# A nanobody interface on the bS18 alanine N-acetyltransferase of Ruminococcus

The surface that the nanobody covers on its target, the [ribosomal protein bS18]-alanine N-acetyltransferase of Ruminococcus, is a set of β-strands bordered by a helix and several loops. It combines a cluster of acidic side chains with an exposed aliphatic patch and flanking tryptophans.

Target sequence: MRQRADILIAGQEDIPEIVKIEEKYIPDGWSEKGFSDWLKNKNTVIFKAVEDGEIIGFVNGSWVLDEAELLNIAVVEKSRRKGVAAMLLEALEKFLREENAGKIFLEVREQNHVAISFYEKNGFEKNGLRKNYYSNPRDNGVLMMKKIKTGE

Starting nanobody: QVKLEESGGGLVQAGGSLRLSCAASERDFSTLAMAWFRQAPGAEREFVAVILWRSGKTYYADSVKGRFTISRDNAKVTVYLQMNNLKREDTAVYFCAVRVIRRRPGGGSLLDYWGQGTQVTVSS

The structures described here, and every effect on binding, are computed predictions rather than measurements. Each trial mutates the best design so far, called the parent, and is judged against it. Residues are numbered sequentially along each chain, without an antibody numbering scheme.

## The acidic cluster and the helical edge

Trial 1 introduces R54H+R103N into the starting design, and the pair is predicted to be strongly deleterious. In the parent, R54 of CDR2 and R103 of CDR3 both form salt bridges with target E69 and E107, and R54 also lies against target F105. The model cannot place the mutant with confidence. Shorter, largely uncharged side chains probably complement the glutamates poorly, although the effect cannot be divided between the two mutations.

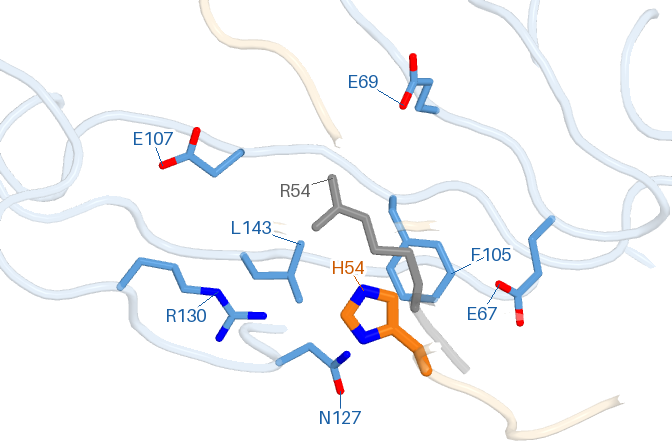
R54H near target E69, F105 and E107, with the old side chain in gray, the new one in orange and target residues in blue. Only one of the repeated predictions is pictured each time, with dashes for its possible hydrogen bonds; only those that persist from model to model count as bonds in the text.

Trial 2, L110Q in CDR3, comes out ahead in the prediction. The leucine rests on target W38 and N41, whereas the glutamine only grazes N41. Elsewhere, binder L32 and A33 gain packing on target W63 and V64 respectively, and binder R99 gains a hydrogen bond to the target K42 backbone. In exchange, binder L32 leaves target E69, binder I101 leaves target W30, and binder S55 loses its backbone hydrogen bond to target E67. The benefit may come from this resettling, since glutamine itself adds little contact. L110Q is carried forward.

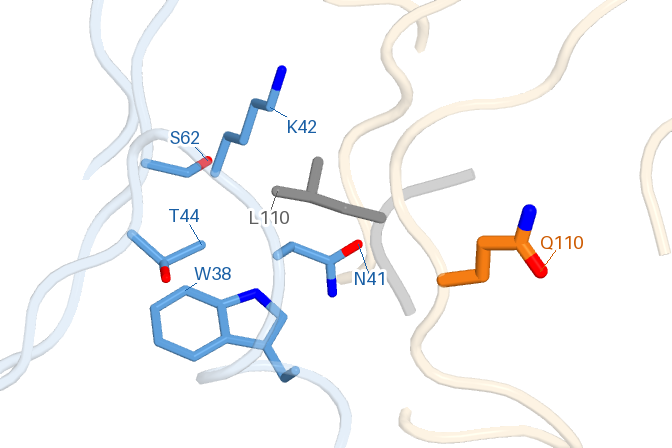
L110Q beside target W38, N41 and K42.

In trial 3, the CDR3 mutation R99L makes the new parent far less likely to bind, by the model. The arginine hydrogen-bonds to the backbone of target K42 and N43 and leans on V64; leucine keeps only a marginal contact with V64. Binder A33 also leaves that valine, and binder S109 loses its hydrogen bonds to target G34 and N41. A leucine side chain cannot donate hydrogen bonds, which plausibly loosens this side of CDR3.

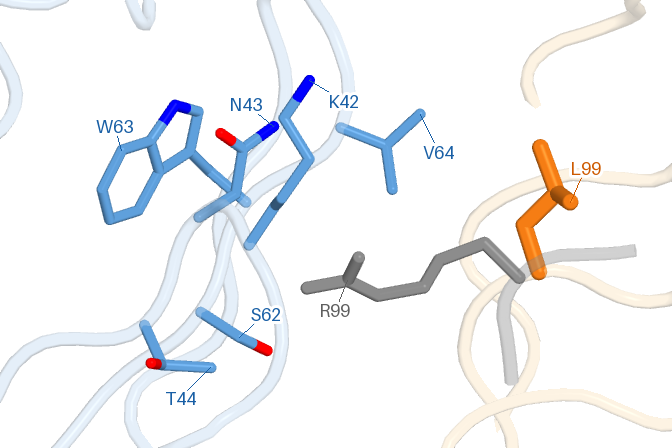
R99L with target K42, N43 and V64.

## Around target V64 to E67

Trial 4 combines L32G in CDR1 with V50I in CDR2, and L32G+V50I is expected to help. Glycine gives up the leucine's packing on target W63 and V64 and makes no stable contact, while isoleucine settles against target L65, which valine hardly reaches. Binder S55 regains its backbone hydrogen bond to target E67, and binder R103 now meets target L106. Reduced bulk in CDR1 and fuller packing in CDR2 could each contribute, but this trial does not separate them. Both mutations join L110Q in the parent.

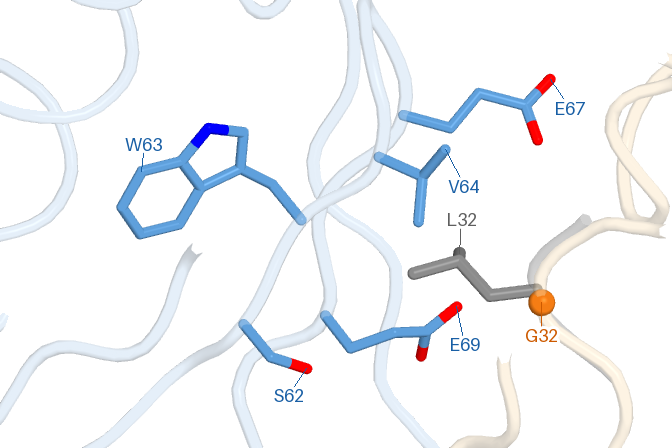
L32G next to target W63 and V64.

With L52N+S55P, both in CDR2, trial 5 comes out far behind in the prediction. The parent's L52 sits against target V64, L65 and E67, and its S55 hydrogen-bonds to E67 through both backbone and side chain. No reliable complex emerges for the mutant. Asparagine would bring a polar amide to a largely nonpolar contact, and proline has neither a backbone NH nor a hydroxyl, so either could be responsible.

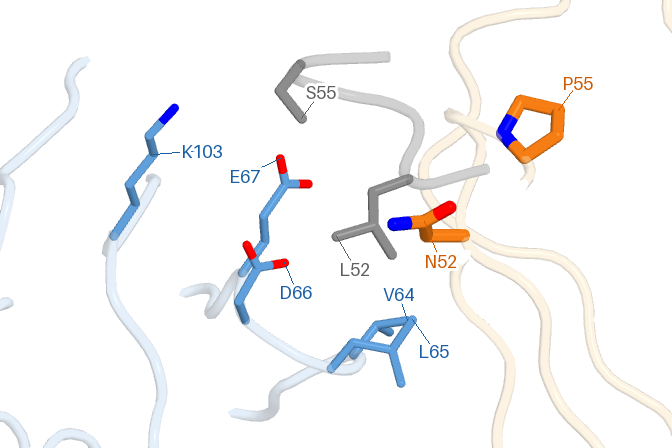
L52N+S55P along target V64, L65, D66 and E67.

Trial 6 makes the single mutation S55V, which is expected to hurt badly. Valine lacks the hydroxyl that serine offers to target E67, and the mutant's placement is too uncertain for new contacts to be read. A branched, nonpolar group is probably a poor neighbor for that carboxylate. Position 55 is thus sensitive even with binder L52 intact.

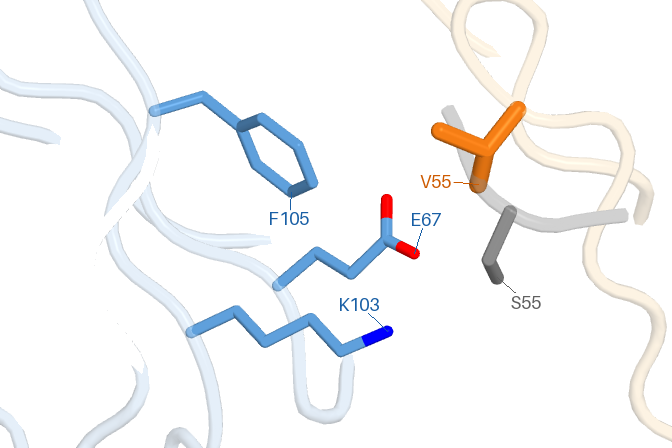
S55V near target E67, K103 and F105.

R99S, in trial 7, is predicted to be strongly deleterious. The model finds no convincing arrangement for this CDR3 variant. Serine can donate a hydrogen bond, but it is presumably too short to reach the backbone of target K42 and N43 or to cover V64 as arginine does. Polarity alone does not appear sufficient here.

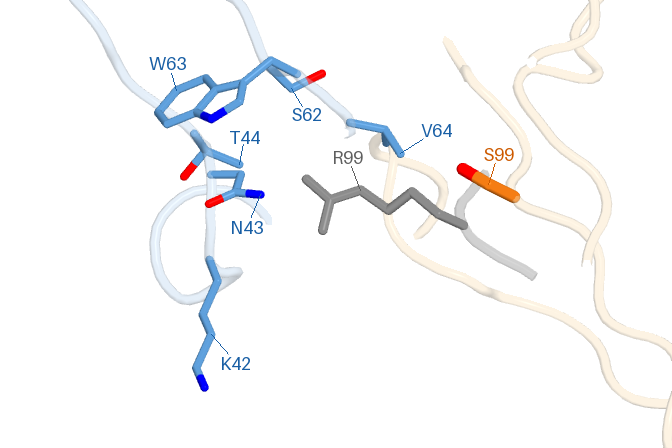
R99S with target K42, N43 and V64.

## The CDR3 loop and the flanks of CDR2

Trial 8 places R104S in CDR3 and is predicted to be neutral, so the parent is kept. Both arginine and serine merely brush target W30. Unlike binder R99, this arginine has little interaction to lose, which probably explains why its length and charge are dispensable.

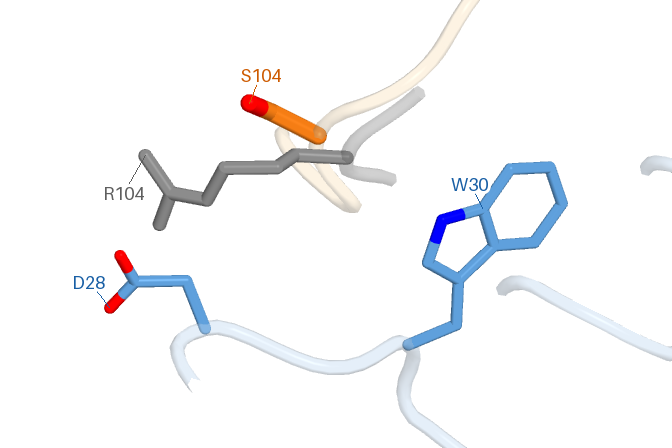
R104S near target D28 and W30.

In trial 9, I50A in CDR2 comes out about level in the prediction and is not adopted. Alanine retains only a trace of the isoleucine's contact with target L65. Binder R54 loses its salt bridge to target E107 but also escapes the like charge of target R130, and binder S55 loses its backbone bond to target E67. These changes may partly offset one another. The tolerance suggests that bulk at position 50 matters little, and cautions against crediting V50I alone for trial 4.

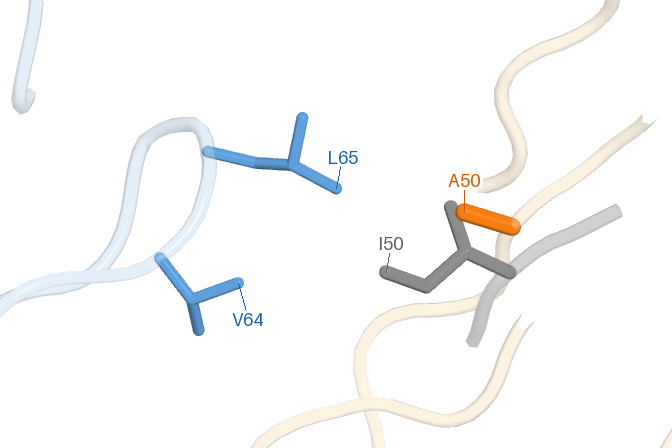
I50A beside target V64 and L65.

Trial 10, R99Q, leaves the nanobody much less likely to bind, by the model. Glutamine is longer than serine and carries an amide donor, yet no dependable binding geometry results. Taken together, the leucine, serine and glutamine variants suggest that bonding to the backbone of target K42 and N43 calls for arginine's reach, its charged guanidinium group, or both.

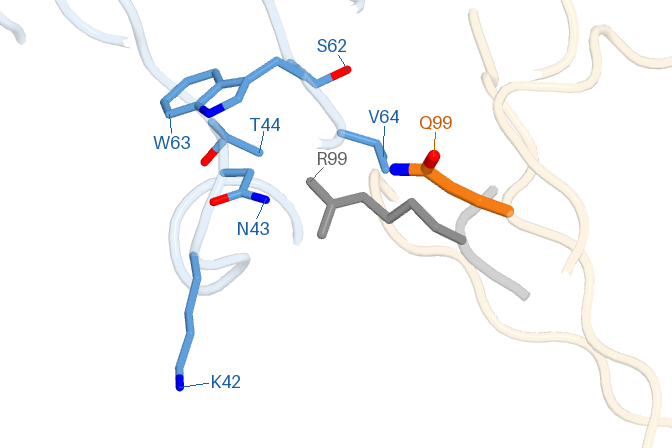
R99Q with target K42, N43 and V64.

The CDR2 mutation Y59W, in trial 11, is expected to hurt severely. Tyrosine lies on target L65 and hydrogen-bonds to D66, while the tryptophan variant cannot be positioned with any assurance. Tryptophan remains aromatic, but it lacks the hydroxyl and has a broader ring system, so it may be unable to satisfy both target residues at once.

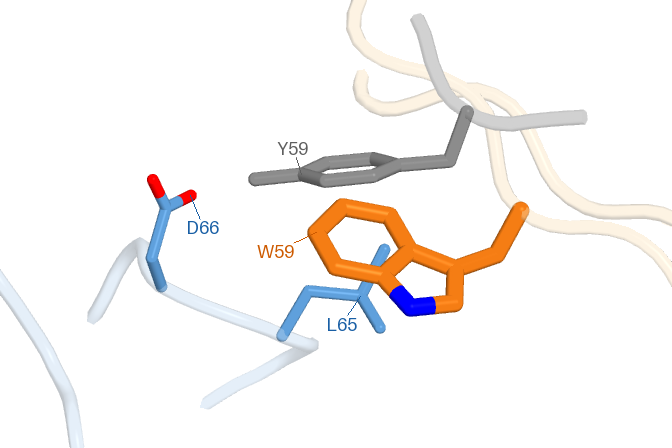
Y59W next to target L65 and D66.

## CDR3 and CDR2 across the helix and strands

Trial 12, L111G in CDR3, comes out behind in the prediction. Leucine nestles against target W38 and N41, and its backbone hydrogen-bonds to N41; glycine only skims these residues. Binder Q110 picks up packing on target W30, but binder I50 and P105 lose theirs on target L65 and G29 respectively. The leucine probably steadies the loop against the helix, whereas glycine removes nonpolar surface and adds flexibility.

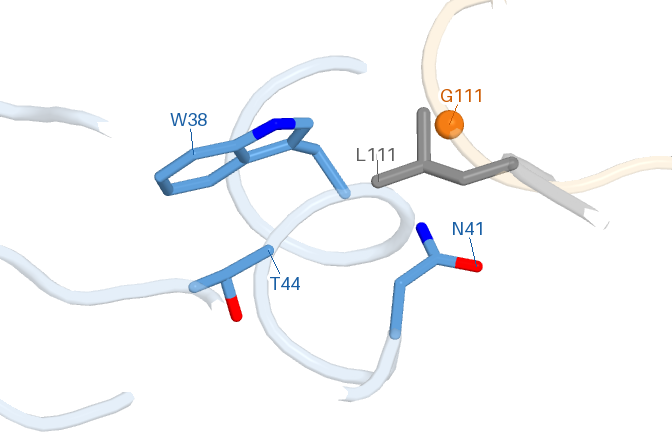
L111G beside target W38, N41 and T44.

In trial 13, I101L in CDR3 is predicted to be deleterious. Both isomers pack against target E69, and the contact that disappears is the backbone hydrogen bond from binder S55 to target E67. That bond is also lost without a net penalty in trial 9, so the contacts do not explain the result. An effect of isoleucine's β-branching on loop shape is one possibility.

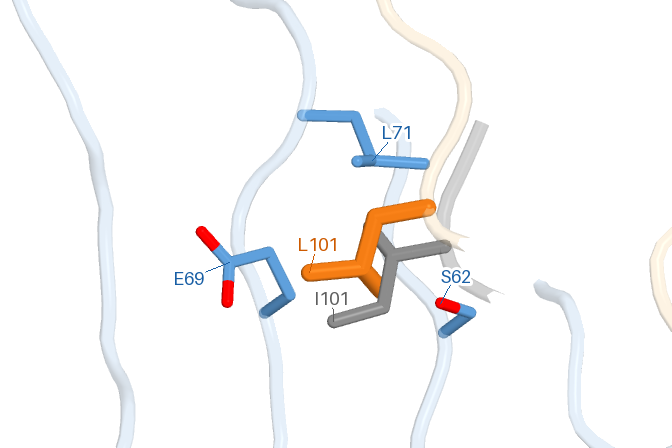
I101L near target S62, E69 and L71.

Trial 14 introduces R104W, which is expected neither to help nor to hurt. Where arginine scarcely meets target W30, tryptophan lies against target Y133 and Y134. The added aromatic packing brings no evident predicted gain, and the parent stays as it is. With serine also tolerated, position 104 appears peripheral to the interface.

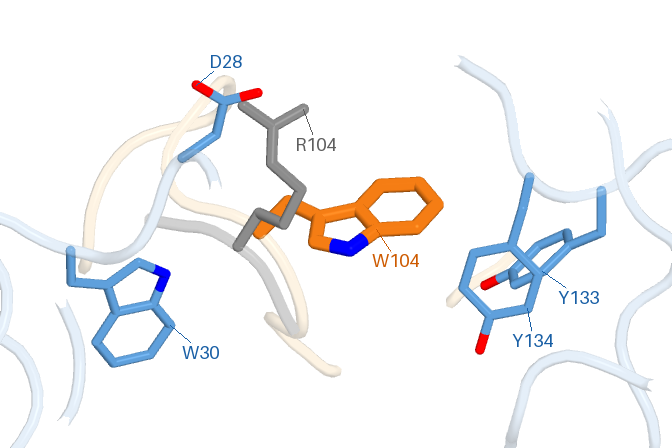
R104W with target W30, Y133 and Y134.

L52G makes the design of trial 15 less likely to bind, by the model. The leucine's packing across target V64, L65 and E67 dwindles to a faint contact with L65. Nearby in CDR2, binder R54 trades its salt bridge with target E107 for one with E67 and moves away from target R130, while binder Y59 loses its hydrogen bond to target D66. The leucine seems both to cover the aliphatic patch and to keep its polar neighbors in register.

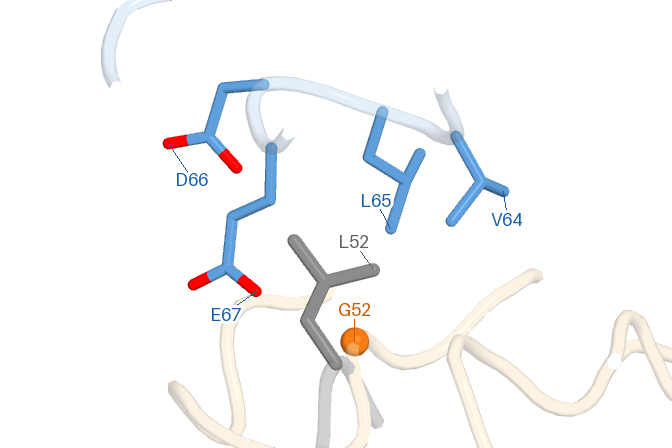
L52G along target V64, L65 and E67.

Trial 16 pairs two CDR3 mutations, I101L+P105G, and comes out far behind in the prediction. Leucine again keeps the contact with target E69, but proline's packing on target G29 and W30 gives way to glancing contacts with D28 and G29. Binder R103 loses its salt bridge to target E69, its hydrogen bond to the L70 backbone and its packing on L71, although binder S30 gains a hydrogen bond to target Y133. The predicted loss exceeds that of I101L alone, suggesting that P105G adds harm, perhaps because the rigid proline helps to position R103.

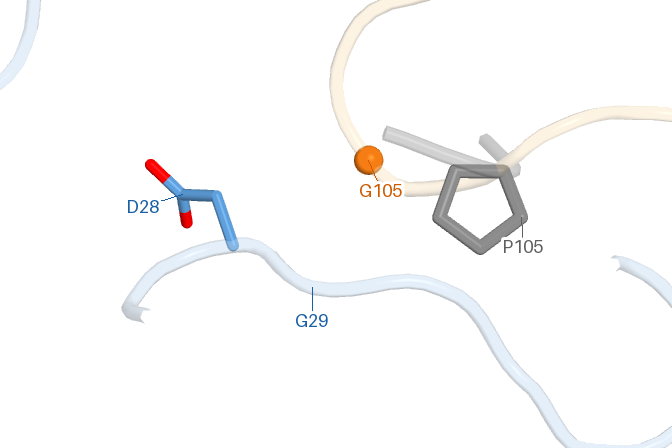
P105G near target D28 and G29, with the parent nanobody superimposed on the mutant's pose.

In trial 17, L52R is predicted to be strongly deleterious. The leucine's contacts with target V64, L65 and E67 have no identifiable replacement, because the modelled complex is unreliable. Despite the acidic residues nearby, a long, charged side chain probably fits this spot badly. Together with the glycine and asparagine variants, this points to a preference for moderate nonpolar bulk.

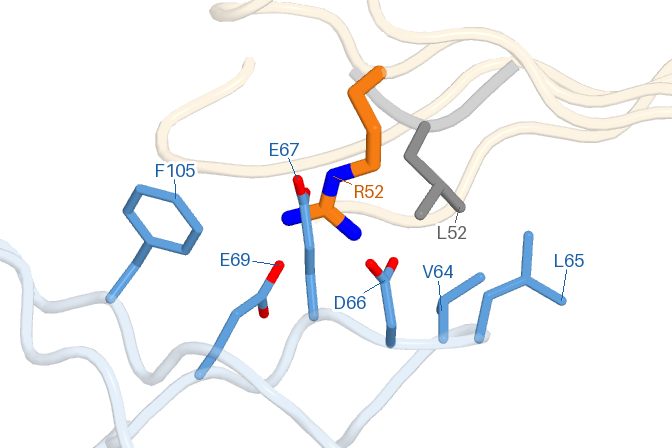
L52R with target V64, L65, E67 and E69.

Trial 18, S109R in CDR3, is expected to hurt greatly. Serine fits closely against target D37 and W38, hydrogen-bonds to the backbone of G34, and uses its own backbone to bond to N41. Arginine makes only slight contact with W38 and N41, and binder R103 loses its hold on target L70 and L106. The larger side chain likely cannot sit so near the helix and displaces the loop.

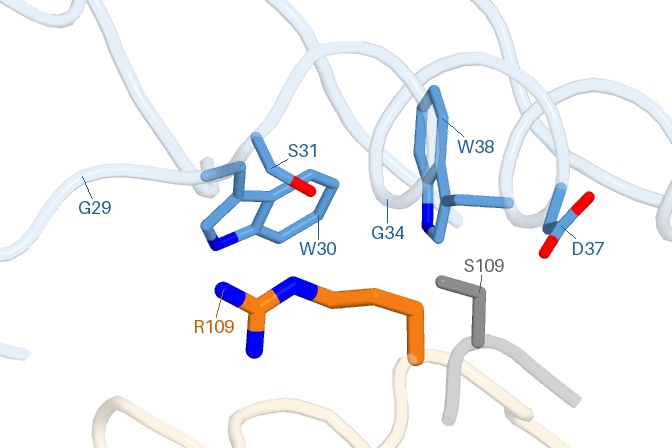
S109R beside target G34, D37 and W38.

## The resulting interface

The best design overall is that of trial 4, which carries L32G+V50I+L110Q and comes out far ahead of the starting nanobody in the prediction. Its interface is modelled with confidence, although whether it really binds is unknown.

Final nanobody: QVKLEESGGGLVQAGGSLRLSCAASERDFSTGAMAWFRQAPGAEREFVAIILWRSGKTYYADSVKGRFTISRDNAKVTVYLQMNNLKREDTAVYFCAVRVIRRRPGGGSQLDYWGQGTQVTVSS

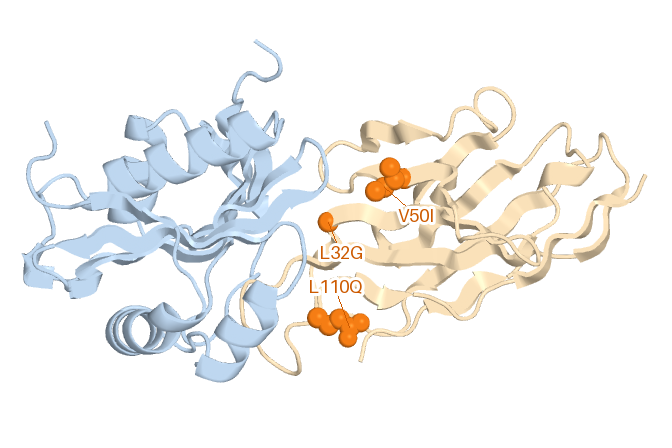
The whole final complex, with the target in pale blue, the nanobody in pale orange and the side chains that differ from the start as orange spheres.

The predictions favor a binder that meets target E69 and E107 with arginines at positions 54 and 103, though these are tested only as a pair, and that reaches the backbone of target K42 and N43 with an arginine at 99. Along target V64 to E67, they favor leucine at binder position 52, a small hydrogen-bonding serine at 55 and tyrosine at 59. Against the helix, CDR3 does best with a compact serine at 109 and a nonpolar leucine at 111, while isoleucine at 101 and probably proline at 105 suit the rest of the loop.

Binder positions 50 and 104 accept side chains of quite different sizes, and the leucines at 32 and 110 are not needed in the combinations examined. The predictions argue against shortening the engaged arginines, removing the hydroxyls at 55 and 59, cutting the leucines at 52 and 111 back to glycine, or placing arginine at the closely fitted positions 52 and 109, even with acidic target residues nearby.